The starting design was a 119-residue nanobody directed at a carrier domain-containing protein from Leptospira. It sat with its CDR1 and CDR3 loops against a largely hydrophobic surface of helices and adjoining loops. Binding effects and structures alike were predicted by computation, and nothing was measured.

Target sequence: MNETSLMDLRQEIGELVSRVIREGNGREVLVPQDVRLVQQGYLDSISFVNLILIIQEKYNISIDISDLQEDNFGSVSEISNFVLMSKRSQEDPTGKDRFGEN

Starting nanobody: QVQLQESGGGLVQSGGSLRLSCAASRNINILSSVGWYRQAPGNQRELVASISSGGSTNYVDSVKGRFTISRDIAENTVYLQMNSLNPEDTAVYYCKGDINISWVDAAYWGKGTQVTVSS

Here is the predicted structure of the unmutated complex.
């Protein structure tokens, strides 16, 4: 179950990144899971921030400037892990029943 | 996209007060700083006050002691309390949000709100 949910997140976030790229320069680009999104030129700073805002809304999580470490947000894979951990932390302040039901 | 919306401007008599609001469409904690700028006709836009993500504030000398910048993280809003207003404070006031970290550099401007101080 948890492995399947992470795989779904990676696919969803990869599609979000491709959409943001298309909105920025009109190109359809397949985005590998581990490429450095800003550093390798897939996204500029404005587009990266737009991606972060979309992620906050889609997954109902809060992302602070202190969370924007390159190691946490540099790739689709890293963003997916961050989203998964953020959802678990925010949805289960008292126990694990919320996560156990999934 | 980040959207910043100013409000609270208007016409006020000299010596009066106004409180400007800058509402962000999203979590303002993603911004490394938020600042208020103003521009009178024929002049360059100038910084008035700013607040960092850590809460540090900065003011231009002409407003120190009269203006206070603050933020409400829960409301995604930054405020500028303007007291003891005088006609020289008349301007369009703009909110600016910055993200300036080693690998991301972006800035966002609101559309501005008019403040008019009558003598």
């Amino acid at each position: 179950m948890n492995e399947t949910s992470l795989m779904d997140l990676r696919q969803e976030i990869g599609e979000l990144v491709s959409r943001v790229i298309r909105e920025g320069n009109g190109r359809e680009v397949l985005v590998p899971q581990d490429v450095r999104l800003v550093q390798q030129g897939y996204l500029d700073s404005i587009s990266f921030v737009n991606l972060i805002l979309i992620i906050q809304e889609k997954y109902n999580i809060s992302i602070d400037i202190s969370d924007l470490q390159e190691d946490n947000f540099g790739s689709v894979s890293e963003i997916s892990n961050f989203v998964l951990m953020s959802k678990r932390s925010q949805e289960d302040p008292t126990g694990k029943d919320r996560f156990g039901e999934n | 996209q980040v959207q910043l919306q100013e409000s609270g401007g208007g016409l006020v008599q000299s010596g009066g007060s106004l409180r400007l609001s800058c509402a962000a469409s999203r979590n303002i904690n993603i911004l490394s700083s938020v600042g208020w700028y103003r521009q009178a006709p024929g002049n360059q836009r100038e910084l008035v006050a700013s607040i960092s993500s850590g809460g540090s504030t900065n003011y231009v000398d002409s407003v120190k002691g009269r203006f206070t910048i603050s933020r409400d993280i829960a409301e995604n809003t930054v405020y500028l309390q303007m007291n003891s207003l005088n006609p020289e404070d008349t301007a369009v006031y703009y909110c600016k949000g910055d993200i300036n970290i080693s690998w991301v550099d972006a800035a966002y401007w609101g559309k501005g709100t008019q403040v008019t101080v009558s003598s």

Residues are numbered sequentially along each chain, without an antibody numbering scheme. In CDR1, the binder's R26 formed a salt bridge with target E57, while N27 and N29 hydrogen-bonded to the target loop from S62 to D64. In CDR3, the binder's W103 lay among target V38, F48, L68, Q69, E70 and F73, and its V104 and Y108 covered the helix bearing S45 to V49. Each round made substitutions in the parent sequence, the best binder up to that point.

The first round changed N to R at position 29 and I to F at position 30. N29 had hydrogen-bonded to target D64 and, through its backbone, to I65, while I30 had touched I52 and L68. This binder was predicted to be a stronger hit than the parent sequence, and both substitutions were carried forward. R29 only grazed the target, but F30 extended its reach to V49, L53, I63, D64 and I65. The larger ring probably filled a hydrophobic hollow, although the two effects were not separated.

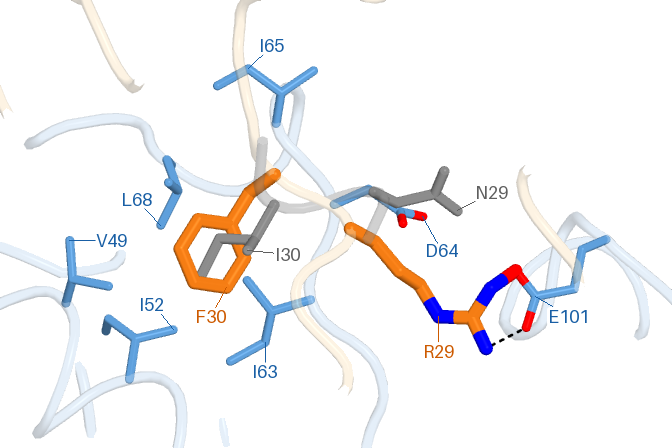
N to R at 29 and I to F at 30, with old side chains gray, new ones orange and target residues, including V49, I52, D64 and L68, blue. Only one of the repeated predictions is pictured each time, with dashes for its possible hydrogen bonds; a bond that most other predictions lack is treated as absent in the text.

The second round combined R to K at position 26 with A to P at position 106. R26 had rested on target L53 and paired with E57, and A106 had touched S45. As a result, much predicted affinity was lost. No reliable pose emerged, so contacts could not show whether the shorter lysine or the rigid proline was responsible.

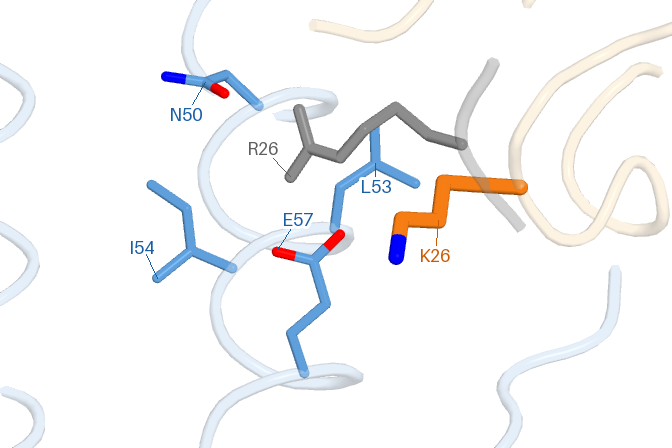
R to K at 26, overlaid on the earlier design's pose, near target L53 and E57.

Next came I to R at position 28, which had leaned on target L53, and R to K at position 29, which had skimmed the stretch from S62 to I65. The modelled association seemed to deteriorate sharply. The variant could not be placed with confidence, though a charge beside a target leucine was one plausible cost.

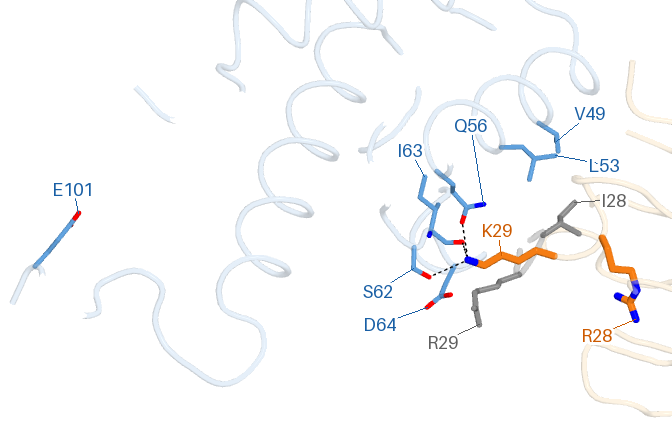
I to R at 28 and R to K at 29, near target L53, S62 and D64.

The fourth round changed F to Y at position 30, in the hollow around target I52 and L68, and D to V at position 105, whose backbone had bonded to S45. What these produced was far weaker predicted binding. Y30 kept most of the ring's contacts and V105 kept the backbone bond, so the contacts explained little. A buried hydroxyl or the loss of the aspartate may have been costly.

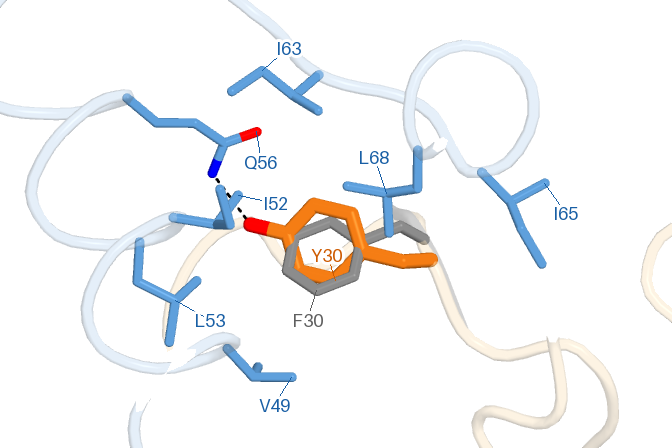
F to Y at 30, among target V49, I52, L53 and L68.

The fifth round made a single substitution, I to T at position 28, beside target L53. It weakened the computed interaction. T28 had no lasting contact, and the binder's F30 moved off target D64 and I65. The isoleucine may have supported the loop's shape as well as covering L53.

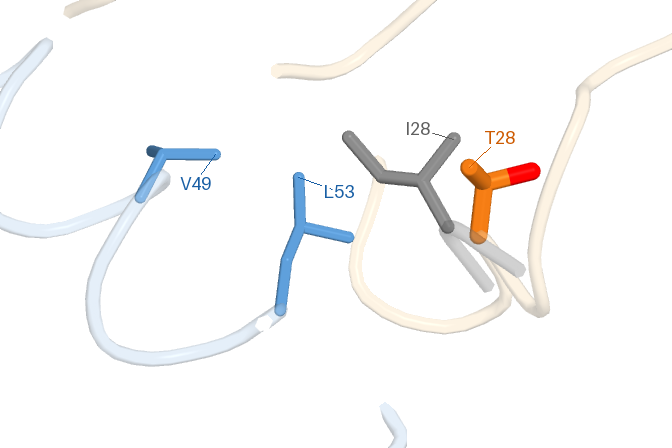
I to T at 28, near target V49 and L53.

The sixth round changed F to V at position 30, where the ring had spanned from target V49 to L68. The variant's interface was predicted to bind worse. V30 reached only I63, and new hydrogen bonds from the binder's N27 and R29 did not compensate. Valine was presumably too small for the hollow.

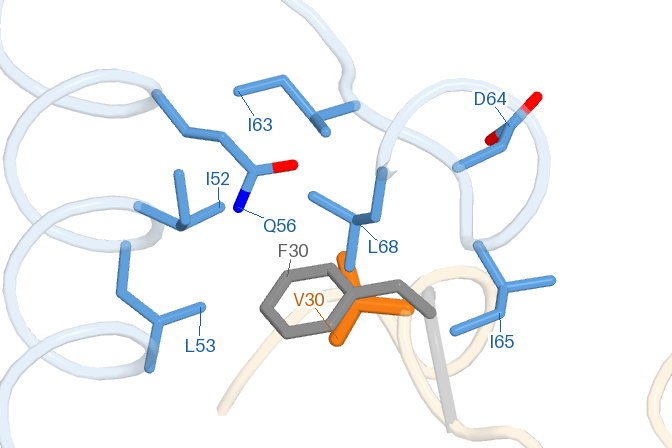
F to V at 30, facing target I52, L53, I63 and L68.

The seventh round changed R to L at position 26, the partner of target L53 and E57. This binder was predicted to be a weaker hit than the parent sequence. L26 still lay against L53 but could not form the salt bridge, which suggested that nonpolar contact alone was insufficient here.

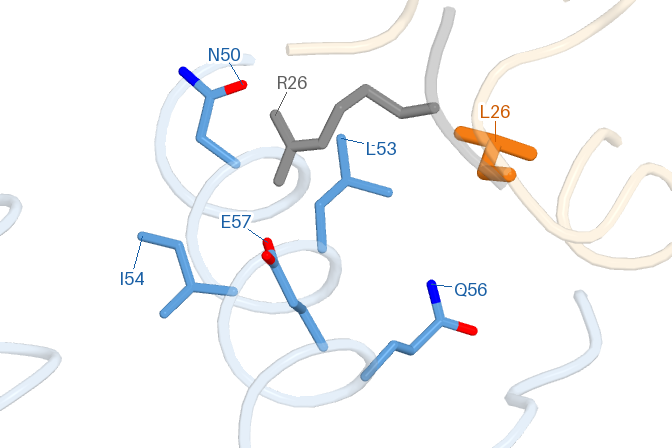
R to L at 26, beside target L53 and E57.

The eighth round paired R to H at position 29, lightly touching the target around D64, with V to N at position 104, which had covered S45 and F48. Predicted affinity fell steeply. No dependable pose was found. A polar amide against the target's F48 may have been unfavorable, but the histidine could also have contributed.

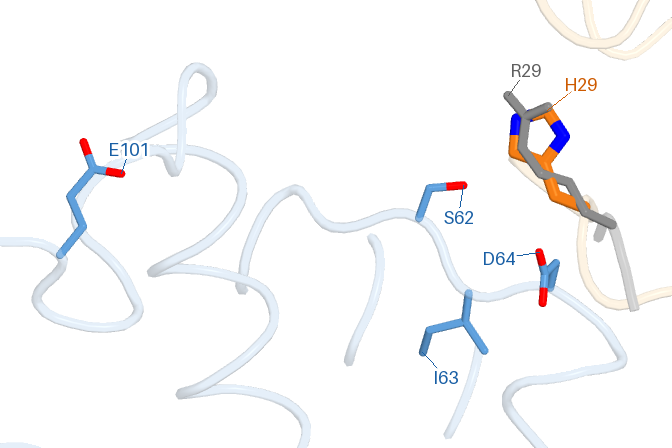
R to H at 29, near target S62, I63 and D64.

The ninth round changed R to Q at position 26, next to target L53 and E57, and S to F at position 32, which had brushed I65. The association seemed to deteriorate in the model. Q26 kept L53 without the salt bridge, and F32 still only brushed I65. The added bulk apparently offered nothing to offset the missing charge.

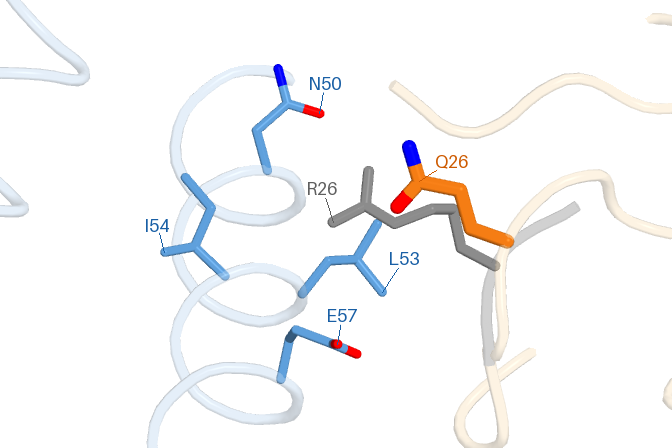
R to Q at 26, beside target L53 and E57.

The tenth round combined F to Y at position 30, in the hydrophobic hollow, with W to F at position 103. W103 had nestled among target residues including F48 and F73 and hydrogen-bonded to the backbone of L68. The pair produced much weaker predicted binding. Y30 retained only V49 and L53, while F103 lost F73, G74 and the hydrogen bond, for which phenylalanine has no ring donor. Either aromatic site could have accounted for the decline.

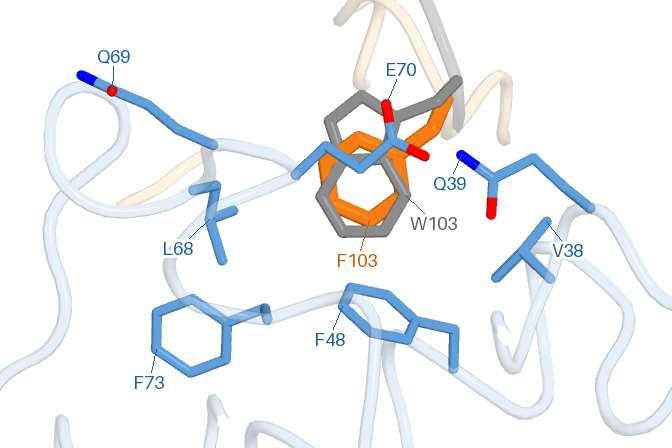
W to F at 103, among target V38, F48, L68 and F73.

The eleventh round changed F to S at position 30, in the same hollow, and I to M at position 99, which had touched target V49. Together they weakened the predicted interaction. S30 made only glancing contacts, whereas M99 additionally reached F48, I65 and L68. Losing the ring probably outweighed anything methionine added.

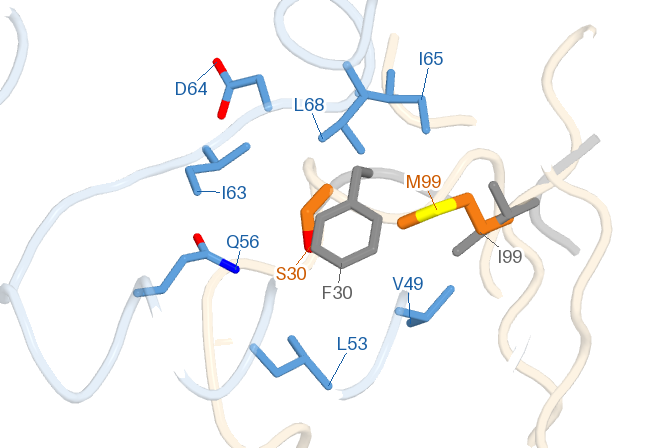
F to S at 30 and I to M at 99, near target V49, L53, I65 and L68.

The twelfth round changed I to Y at position 28, against target L53. This interface was computed to bind worse. Y28 kept that contact, but the binder's F30 withdrew from target I63, D64 and I65. As with threonine, the substitution appeared to disturb the seating of the nearby ring.

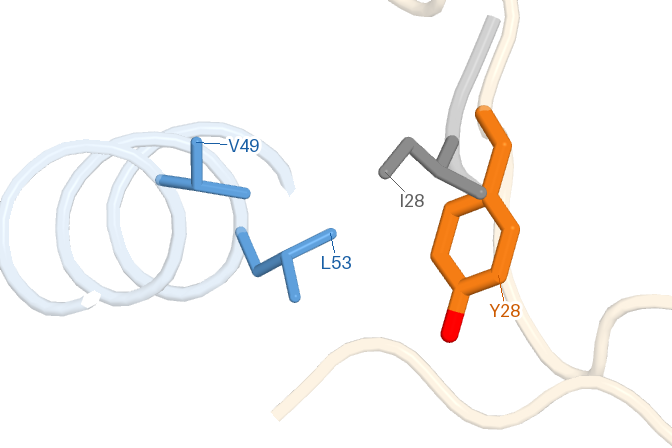
I to Y at 28, near target V49 and L53.

The thirteenth round changed S to G at position 53 in CDR2, which had grazed target I65, and I to Y at position 99, beside target V49. The binder was predicted to be a far weaker hit than the parent sequence. Its pose was uncertain, leaving crowding by tyrosine and loosening by glycine as conjectures.

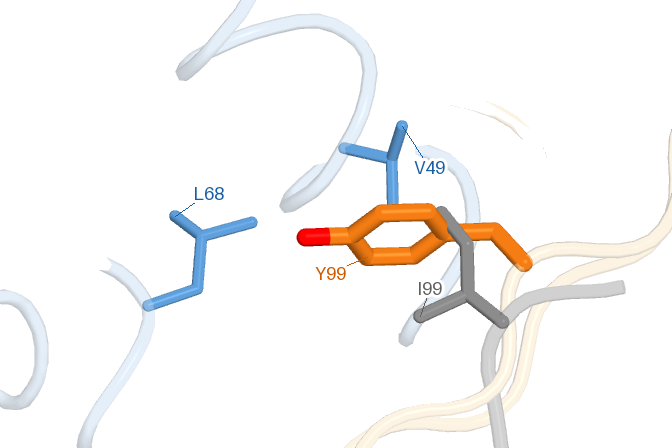
I to Y at 99, near target V49 and L68.

The fourteenth round changed R to N at position 26, the partner of target E57, and I to F at position 101, which had rested on I65 and L68. Predicted affinity was lost. N26 touched only L53, F101 touched only L68, and the binder's W103 lost its bond to the L68 backbone. The absent salt bridge and a ring displacing CDR3 were both plausible causes.

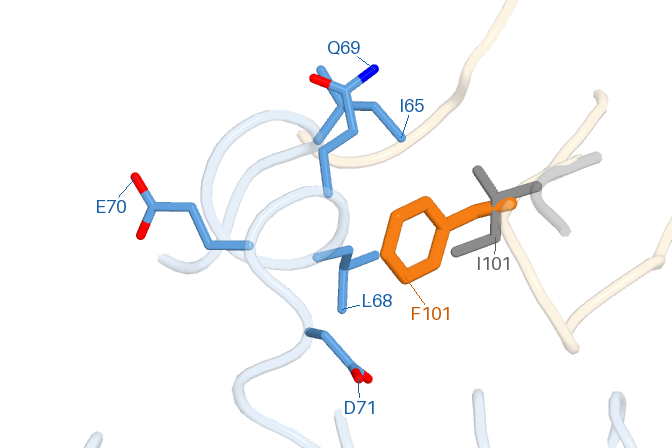
I to F at 101, near target I65 and L68.

The fifteenth round changed I to Q at position 99 and Y to I at position 108. Both had touched target V49, and Y108 had also covered I46. The modelled association seemed to deteriorate greatly. No trustworthy pose resulted, but a polar group and a smaller side chain may together have left this nonpolar patch poorly covered.

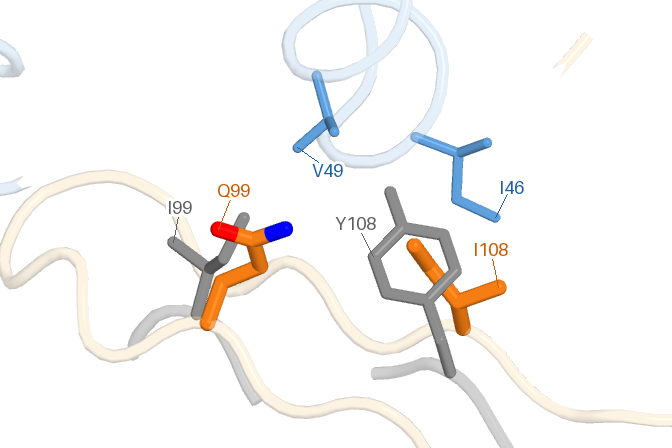
I to Q at 99 and Y to I at 108, near target I46 and V49.

The sixteenth round changed I to L at position 99, beside target V49. What this produced was much tighter predicted binding, and it entered the parent sequence. L99 lay against target I65 and L68, while the binder's N27 and F30 gained contact with Q56 and F30 left I65. Leucine branches farther from the backbone than isoleucine, which probably suited the space better at the same size.

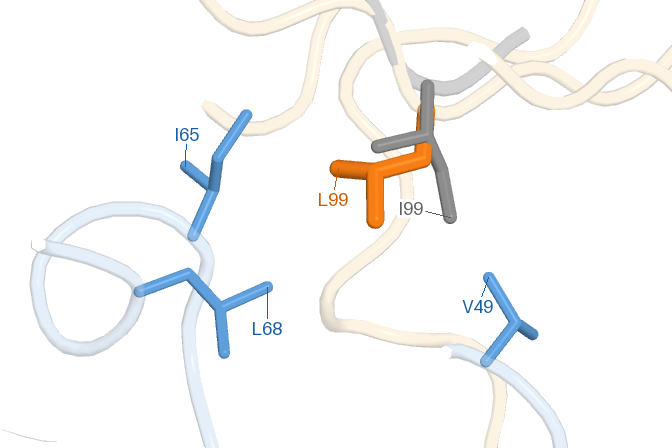
I to L at 99, among target V49, I65 and L68.

The seventeenth round changed V to M at position 34 and D to E at position 98, neither of which had touched the target consistently. The pair strengthened the predicted interaction and was retained. Neither new residue made a lasting contact either, so any benefit was presumably indirect, perhaps through support of the loops.

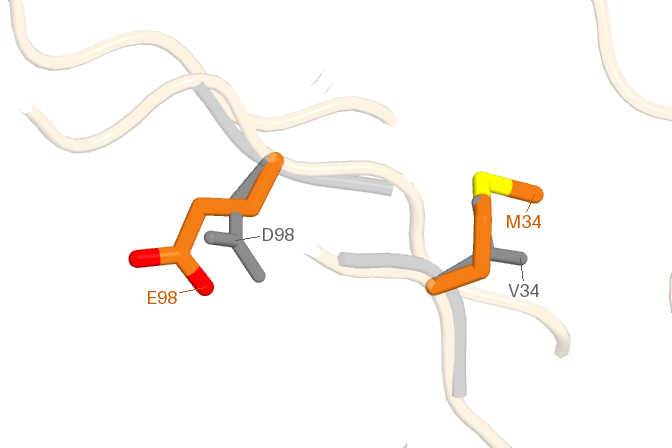
V to M at 34 and D to E at 98, with no target residue close enough to be drawn.

That variant was the best design overall, with a confidently modelled interface and far better predicted binding than the start. It carried R29, F30, M34, E98 and L99. In this complex, R29 formed a salt bridge with target D64, and L99 touched V49 as well as I65 and L68.

Final nanobody: QVQLQESGGGLVQSGGSLRLSCAASRNIRFLSSMGWYRQAPGNQRELVASISSGGSTNYVDSVKGRFTISRDIAENTVYLQMNSLNPEDTAVYYCKGELNISWVDAAYWGKGTQVTVSS

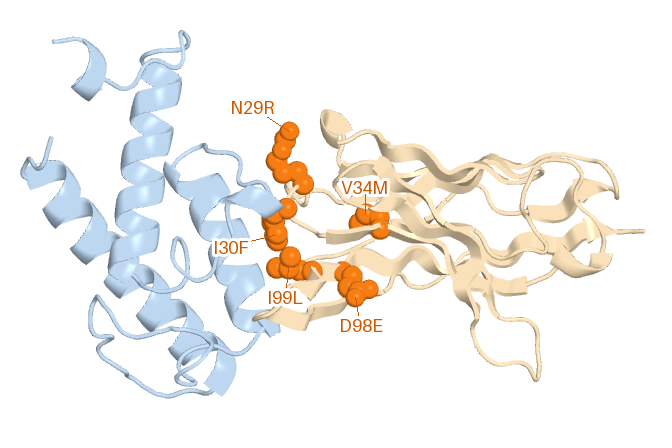
The whole final complex, with the target pale blue, the binder pale orange and side chains differing from the start as orange spheres.

Taken together, the predictions favored well-fitted hydrophobic side chains over the target's V49, I52, L53, I65 and L68. On the binder, this meant phenylalanine at 30, leucine at 99 and isoleucine at 28, with arginine at 26 pairing with target E57 at the edge. They also favored keeping W103 beside target F48 and the L68 backbone, along with I101, V104 and Y108, although these were only altered in pairs, as was R29. The substitutions to avoid were those that shrank the ring at 30, removed the charge at 26 or unsettled the loop at 28 and, less certainly, those that put polar groups into the nonpolar center at 30, 99 or 104.